Interviewer: A methionine lies amid the contacts on our target, the Clp protease adapter protein ClpS from Cyanophyceae. The target reads: MAVDTIKSRSTSTVRKPAPRYRVLLHNDDFNSMEYVVESLMKVVPSLSMPQAVNVMMQAHVSEVGVVIVCAQEHAEFYCEGLKGKGLTSSIEPEE

Our 65-residue minibinder starts as: SRELEERIRAAFQALQEAVLFAQAAAEGGDGEGEPFSEEEIRRKLRRFNEANREYLEYRRRYENQ

Predicted complex (target, then binder):
């Protein structure tokens, strides 16, 4: 872990956490779009319904949609939850 | 078919508009007026899903044949 000068960031007022990993949803032609949206909201409760629909639409149009960006441990938890619902999900580092 | 493609396009646009309006209202109140209800968004989502399923079935039966 090279380096970091993040000391200044950890002490400052941050409007959102420092994101580390993207949780991705991949396009799904097997599950209904309603099931995909419901599953997103159940696994990631911070998503509103419009946000979940937008993620599903991104995946539909672009093959992948970004569900949420968060710390690695949370991203792994969400990714496994989505897989447990039968969806195709992965994570990737934001940077 | 042209009719199915138009139905898919119209359903996608209606869903996209409802989602964009709801997001704008939540973020800053710039979406003055009543946002689409959750039930209305779900109905548009169902319509889009139905049109898309019909398209996928058509493509599966006739593509490469």
């Amino acid at each position: 872990m090279a380096v970091d000068t993040i000391k200044s960031r950890s002490t400052s007022t941050v409007r959102k956490p420092a994101p580390r990993y993207r949780v991705l949803l991949h396009n799904d032609d097997f599950n209904s779009m309603e099931y995909v949206v419901e599953s997103l909201m159940k696994v990631v409760p911070s998503l509103s319904m419009p946000q979940a629909v937008n993620v599903m639409m991104q995946a539909h149009v672009s093959e992948v949609g970004v569900v949420i960006v968060c710390a690695q441990e949370h991203a792994e938890f969400y990714c496994e939850g989505l897989k447990g619902k039968g969806l195709t999900s992965s994570i990737e580092p934001e940077e | 078919s042209r009719e199915l493609e138009e139905r898919i396009r119209a359903a996608f646009q209606a869903l996209q508009e409802a989602v964009l309006f709801a997001q704008a209202a939540a973020e800053g109140g710039d979406g003055e007026g009543e946002p689409f209800s959750e039930e209305e968004i779900r109905r548009k989502l169902r319509r889009f899903n139905e049109a898309n399923r019909e398209y996928l079935e058509y493509r599966r039966r006739y593509e490469n044949q």

How do they meet?

Designer: The binder's second helix covers that methionine, target M33, and reaches the neighbouring loop, while its first helix lies along target P50, V53, M57 and V61. All structures and outcomes here are computed rather than measured. Each variant modifies the best design so far, the template.

Interviewer: Binder Q23 grazes target P50, Q51 and N54, binder E38 touches target M49, and binder R53 hydrogen-bonds to the target loop's backbone at D29, F30 and N31. Any binding penalty from Q23T, E38V and R53N?

Designer: Yes, a large predicted penalty. Binder N53 and L56 both lose the loop, though any of the swaps could be responsible for the decline.

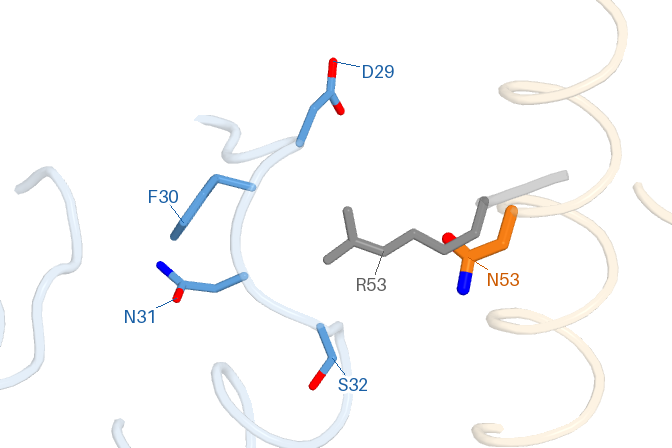
R53N beside target D29, F30, N31 and S32, with the old side chain gray, the new orange and target residues blue. Here and below, any dashes link polar atoms that lie close in one sampled model; some don't hold up in repeat predictions, and the text doesn't count them.

Interviewer: Binder V19 meets target P50 and V53. Binder N49 rests against target S32 and hydrogen-bonds to E34 and M33's backbone. Do V19T, E38L and N49H damage the interface?

Designer: Yes, predicted binding suffers badly. No reliable pose emerges, so contacts cannot explain why.

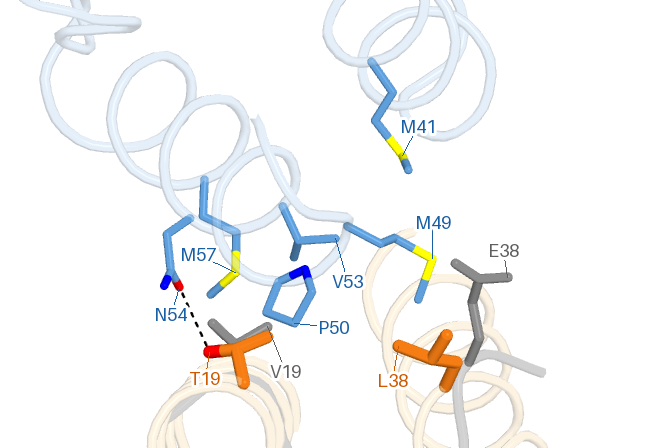
V19T and E38L near target M49, P50 and V53.

Interviewer: Compare Q23V plus E38M, beside target P50 and M49, with the template. Which binds more tightly?

Designer: The template, by a wide predicted margin. The variant's placement is uncertain, and the cause unclear.

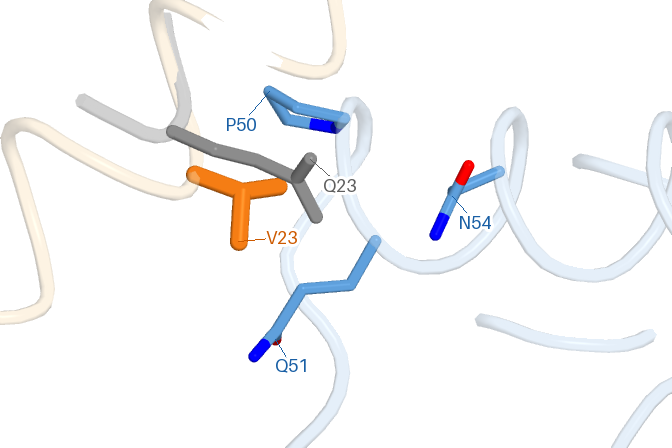
Q23V beside target P50, Q51 and N54.

Interviewer: Binder Q16 touches target M57, and binder F48 meets target M33 and H60. Do Q16L and F48M cost anything?

Designer: Yes, modelled binding weakens. Both keep their partners, so the contacts don't explain it. Perhaps flexible methionine fits less snugly than a flat ring.

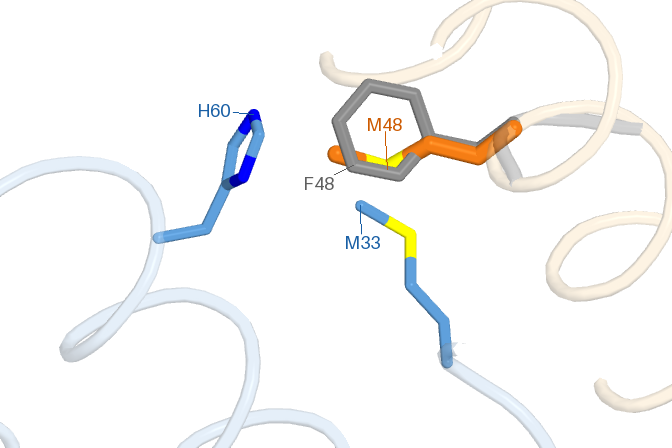
F48M with target M33 and H60.

Interviewer: Binder L15 lies against target V53 and M57. Is L15V harmful, combined with V19T near target P50 and N49Y near target E34?

Designer: Yes, expected binding falls sharply, with no dependable pose. Valine may reach too little, or tyrosine may crowd asparagine's hydrogen-bonding site.

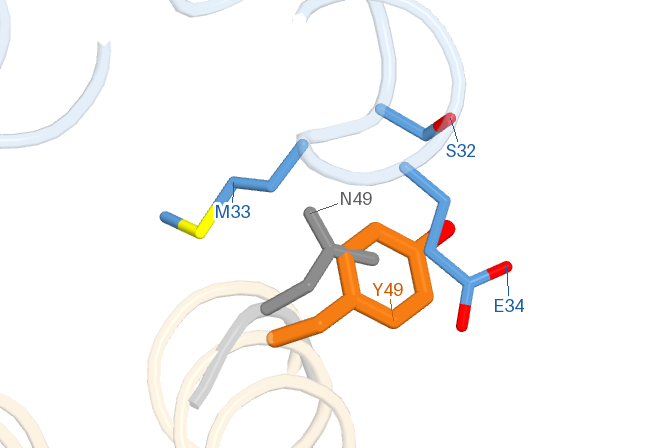
N49Y beside target S32, M33 and E34.

Interviewer: Binder L45 contacts target M33, E34 and V37, and binder N52 also touches M33. Which binds better, the template or a variant with L45Y, N52W and Q23S?

Designer: The template is predicted to be far stronger. The variant has no convincing placement, possibly because the large rings overfill the space around target M33.

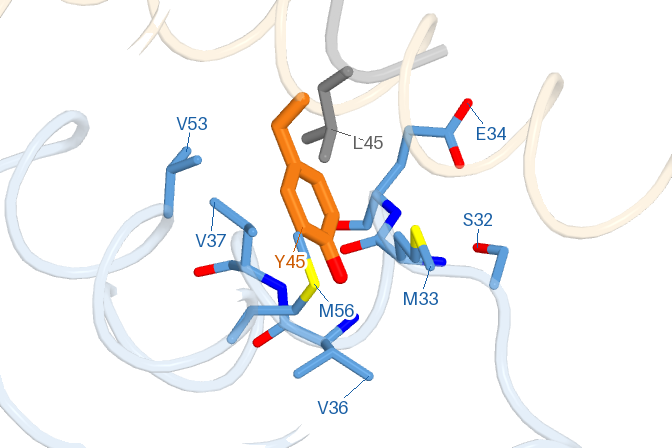
L45Y, laid onto the template's pose, near target M33, E34 and V37.

Interviewer: Binder R46 leans on target E34, as binder N52 does on target M33. Any penalty from R46K and N52H?

Designer: None; it's a predicted gain, and this becomes the template. Binder K46 only brushes target E34, while binder H52 keeps target M33, adds H60 and hydrogen-bonds to D29. Histidine's polar ring can both pack and bond, which plausibly helps, though neither swap is tested alone.

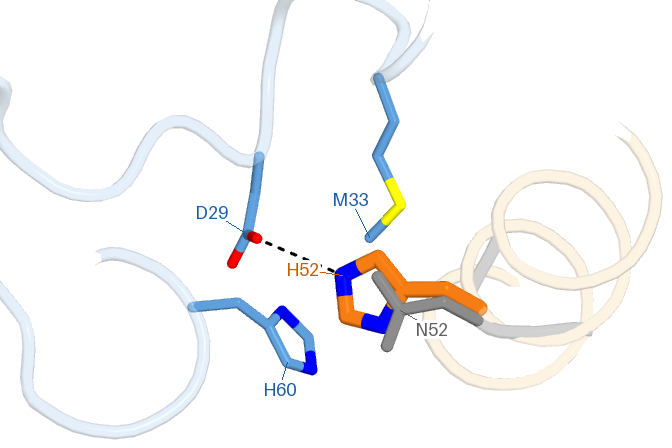
N52H among target D29, M33 and H60.

Interviewer: Binder A22 touches target P50, and binder L56 touches target D29. Do A22V and L56E hurt?

Designer: Yes, severely in the prediction, leaving the pose unresolved. Glutamate may repel the target's aspartate, or valine may crowd its proline.

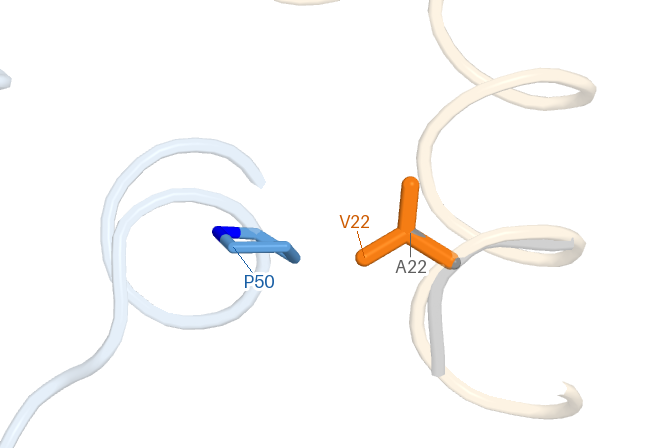
A22V, laid onto the template's pose, beside target P50.

Interviewer: Binder I41 and R42 contact target M49, and R42 forms a salt bridge with the target's E38. Which holds tighter, I41L plus R42N or the template?

Designer: The template, by a large computed margin. No trustworthy pose appears. Asparagine lacks arginine's charge and reach, while leucine branches differently from isoleucine, and either could matter.

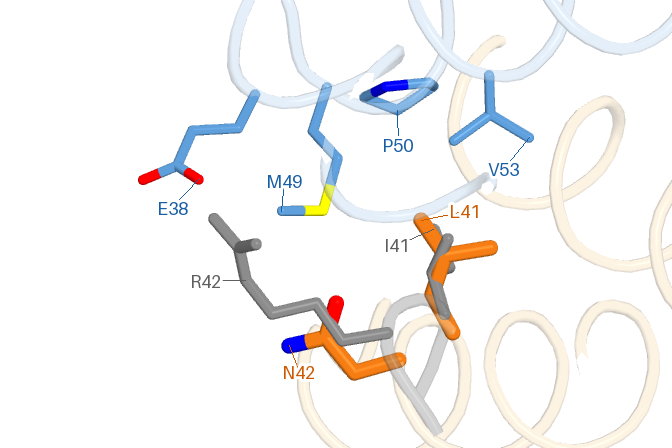
I41L and R42N near target E38, M49 and P50.

Interviewer: Binder F48 and N49 both adjoin target M33. Is there a price for F48Q with N49Y?

Designer: Yes, a steep predicted one, with the placement in doubt. Losing aromatic packing at one position or asparagine's hydrogen bonds at the other could explain it.

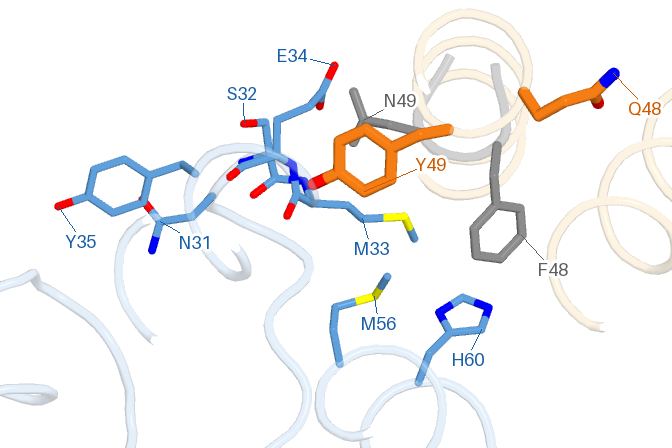
F48Q and N49Y, laid onto the template's pose, near target M33, E34 and H60.

Interviewer: Binder I8 has no lasting target contact, and binder E38 touches target M49. Do I8K and E38L damage the interface?

Designer: No, predicted binding improves, and both carry forward. Binder K8 grazes target H60, and binder L38 and I41 now reach target P50 as well as M49, although binder R42 loses its salt bridge. Leucine may suit that nonpolar patch, but it also appeared in the poor variant with V19T and N49H, and lysine may contribute here.

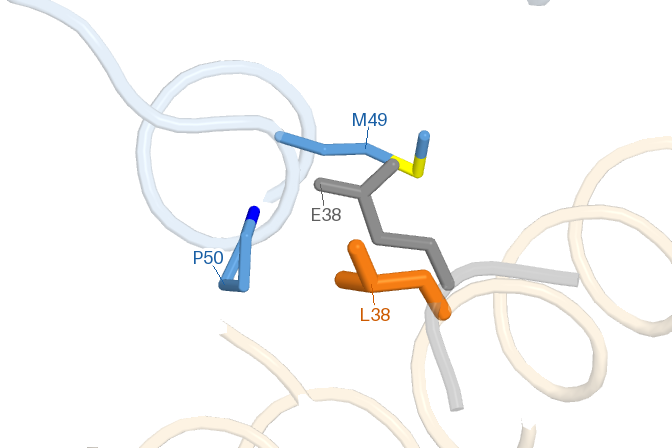
E38L beside target M49 and P50.

Interviewer: Binder L45 and N49 both meet target M33 and E34. How does L45H plus N49G compare with the template?

Designer: The template should bind much more tightly, according to the prediction. The variant finds no clear pose. Histidine brings polarity to a largely greasy surface, and glycine removes side-chain bonds and may loosen the helix.

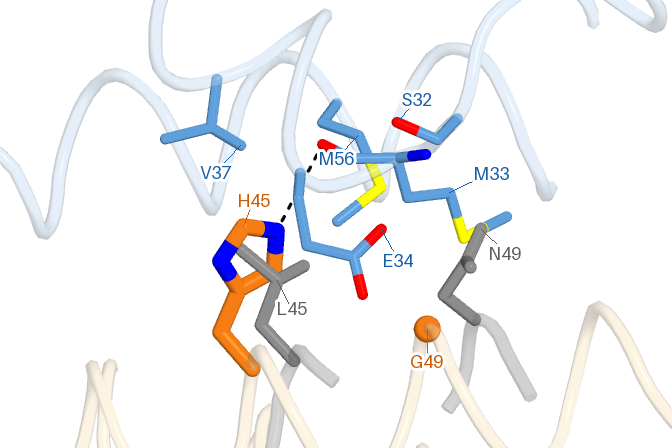
L45H and N49G near target M33, E34 and V37.

Interviewer: Binder I41 covers target M49 and P50, while binder N49 bonds to target M33 and E34. Any penalty from I41M and N49K?

Designer: Yes, a heavy modelled penalty, and no credible pose. Lysine could attract target E34, but may be too long to reproduce asparagine's bonds.

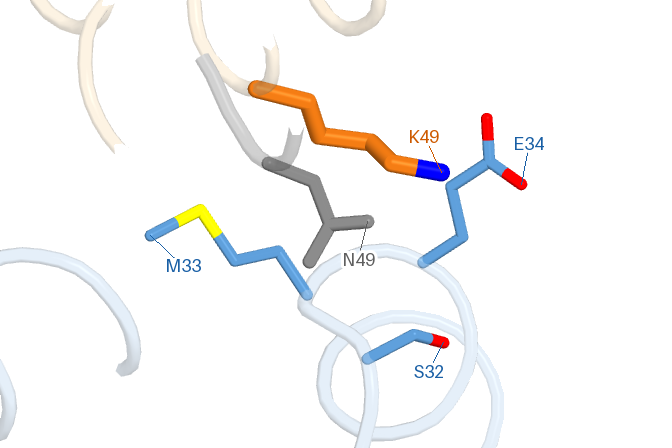
N49K beside target S32, M33 and E34.

Interviewer: Binder Q13 makes no persistent target contact. Does Q13E, with I41V over target M49 and P50, do harm?

Designer: No, predicted binding holds about level, and the template stays. Binder E13 remains out of contact, and binder V41 keeps target M49 but loses P50, suggesting that contact is dispensable.

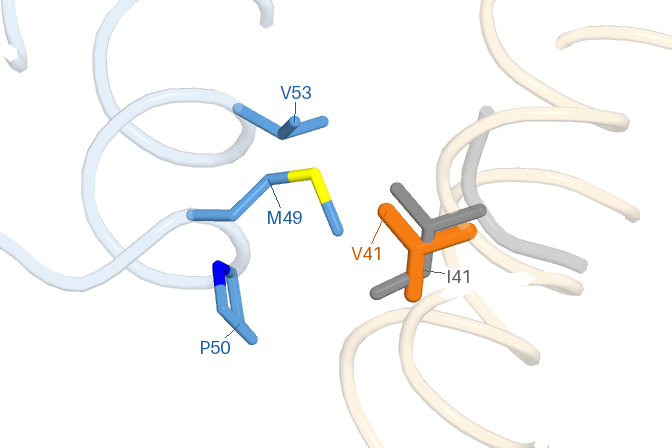
I41V near target M49, P50 and V53.

Interviewer: Binder P35 and Y55 also lack stable target contacts. Combine P35R and Y55L with I41V. Does that or the template bind more tightly?

Designer: The variant is predicted to, and becomes the template. Binder V41 again keeps only target M49, and binder R35 and L55 make no regular contact. Since I41V brought no gain alongside Q13E, the other swaps may help indirectly, but the contacts don't show how.

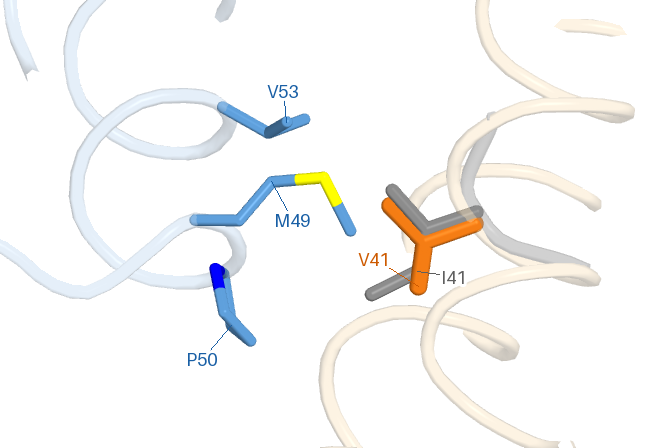
I41V with target M49, P50 and V53.

Interviewer: Binder F12 spans target M57 and V61, and binder R42 touches target M49. Any cost to F12I and R42L?

Designer: Yes, a large computed loss. Binder L42 keeps target M49, but binder I12 loses target M57. Elsewhere, binder L45 leaves target E34, and binder H52 and R53 lose hydrogen bonds to target D29 and F30, respectively. Perhaps the whole binder shifts.

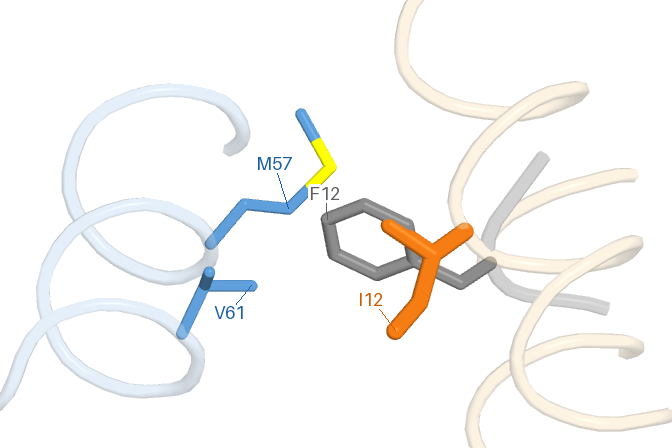
F12I beside target M57 and V61.

Interviewer: Binder K46 skims target E34, and binder R53 bonds to the target loop's backbone. Do K46N and R53V weaken the interface?

Designer: No, expected binding is about the same, so the template stays. Binder N46 still skims target E34, binder V53 loses the loop, and binder N49 loses target S32 and its bond to E34. Those contacts appear expendable here, so losing the loop may not explain the R53N variant's decline.

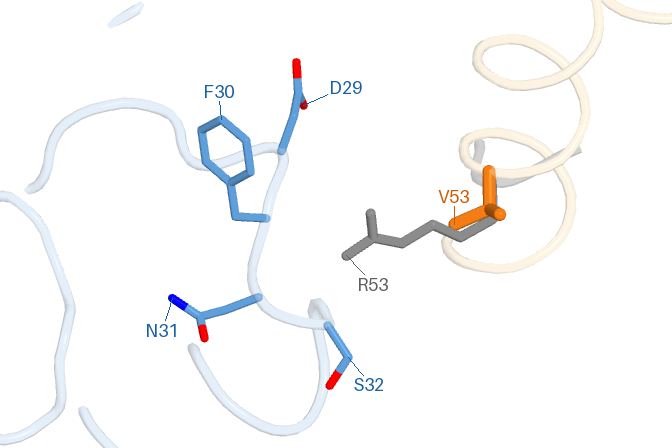
R53V near target D29, F30, N31 and S32.

Interviewer: Which design is best overall?

Designer: The one carrying I8K, P35R, E38L, I41V, R46K, N52H and Y55L. It is predicted to bind far better than the start, with a confidently modelled interface in which binder K8 hydrogen-bonds to target H60. It reads: SRELEERKRAAFQALQEAVLFAQAAAEGGDGEGERFSLEEVRRKLKRFNEAHRELLEYRRRYENQ

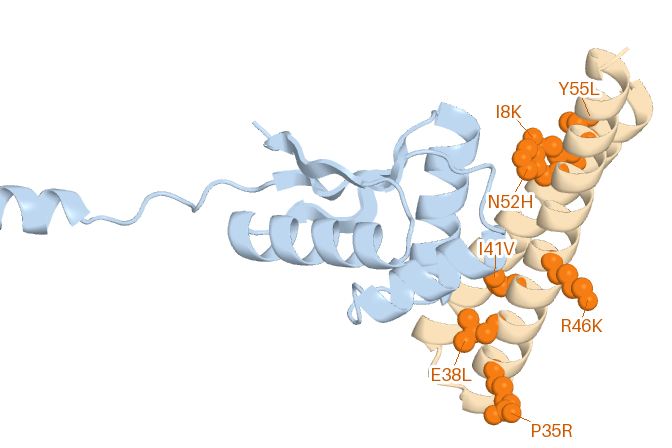
The final complex, with the target pale blue, the binder pale orange and side chains that differ from the start as orange spheres.

Interviewer: What does this target want from a binder?

Designer: The predictions favor well-fitted nonpolar side chains around its methionines: binder F12, L15 and V19 along target P50, V53, M57 and V61; binder L38 and V41 at target M49; and binder L45 and F48 around target V37 and M33. Beside these, they favor compact hydrogen-bonding residues, with binder N49 at target M33's backbone and binder H52 at target D29. Binder position 41 accepts isoleucine or valine, and R53 can be dispensable.

They disfavor every variant that replaces binder N49, Q23 or L45, removes the ring at binder 12 or 48, or puts an acid at binder 56, facing target D29. Those swaps all come with others, so each warning is an inference.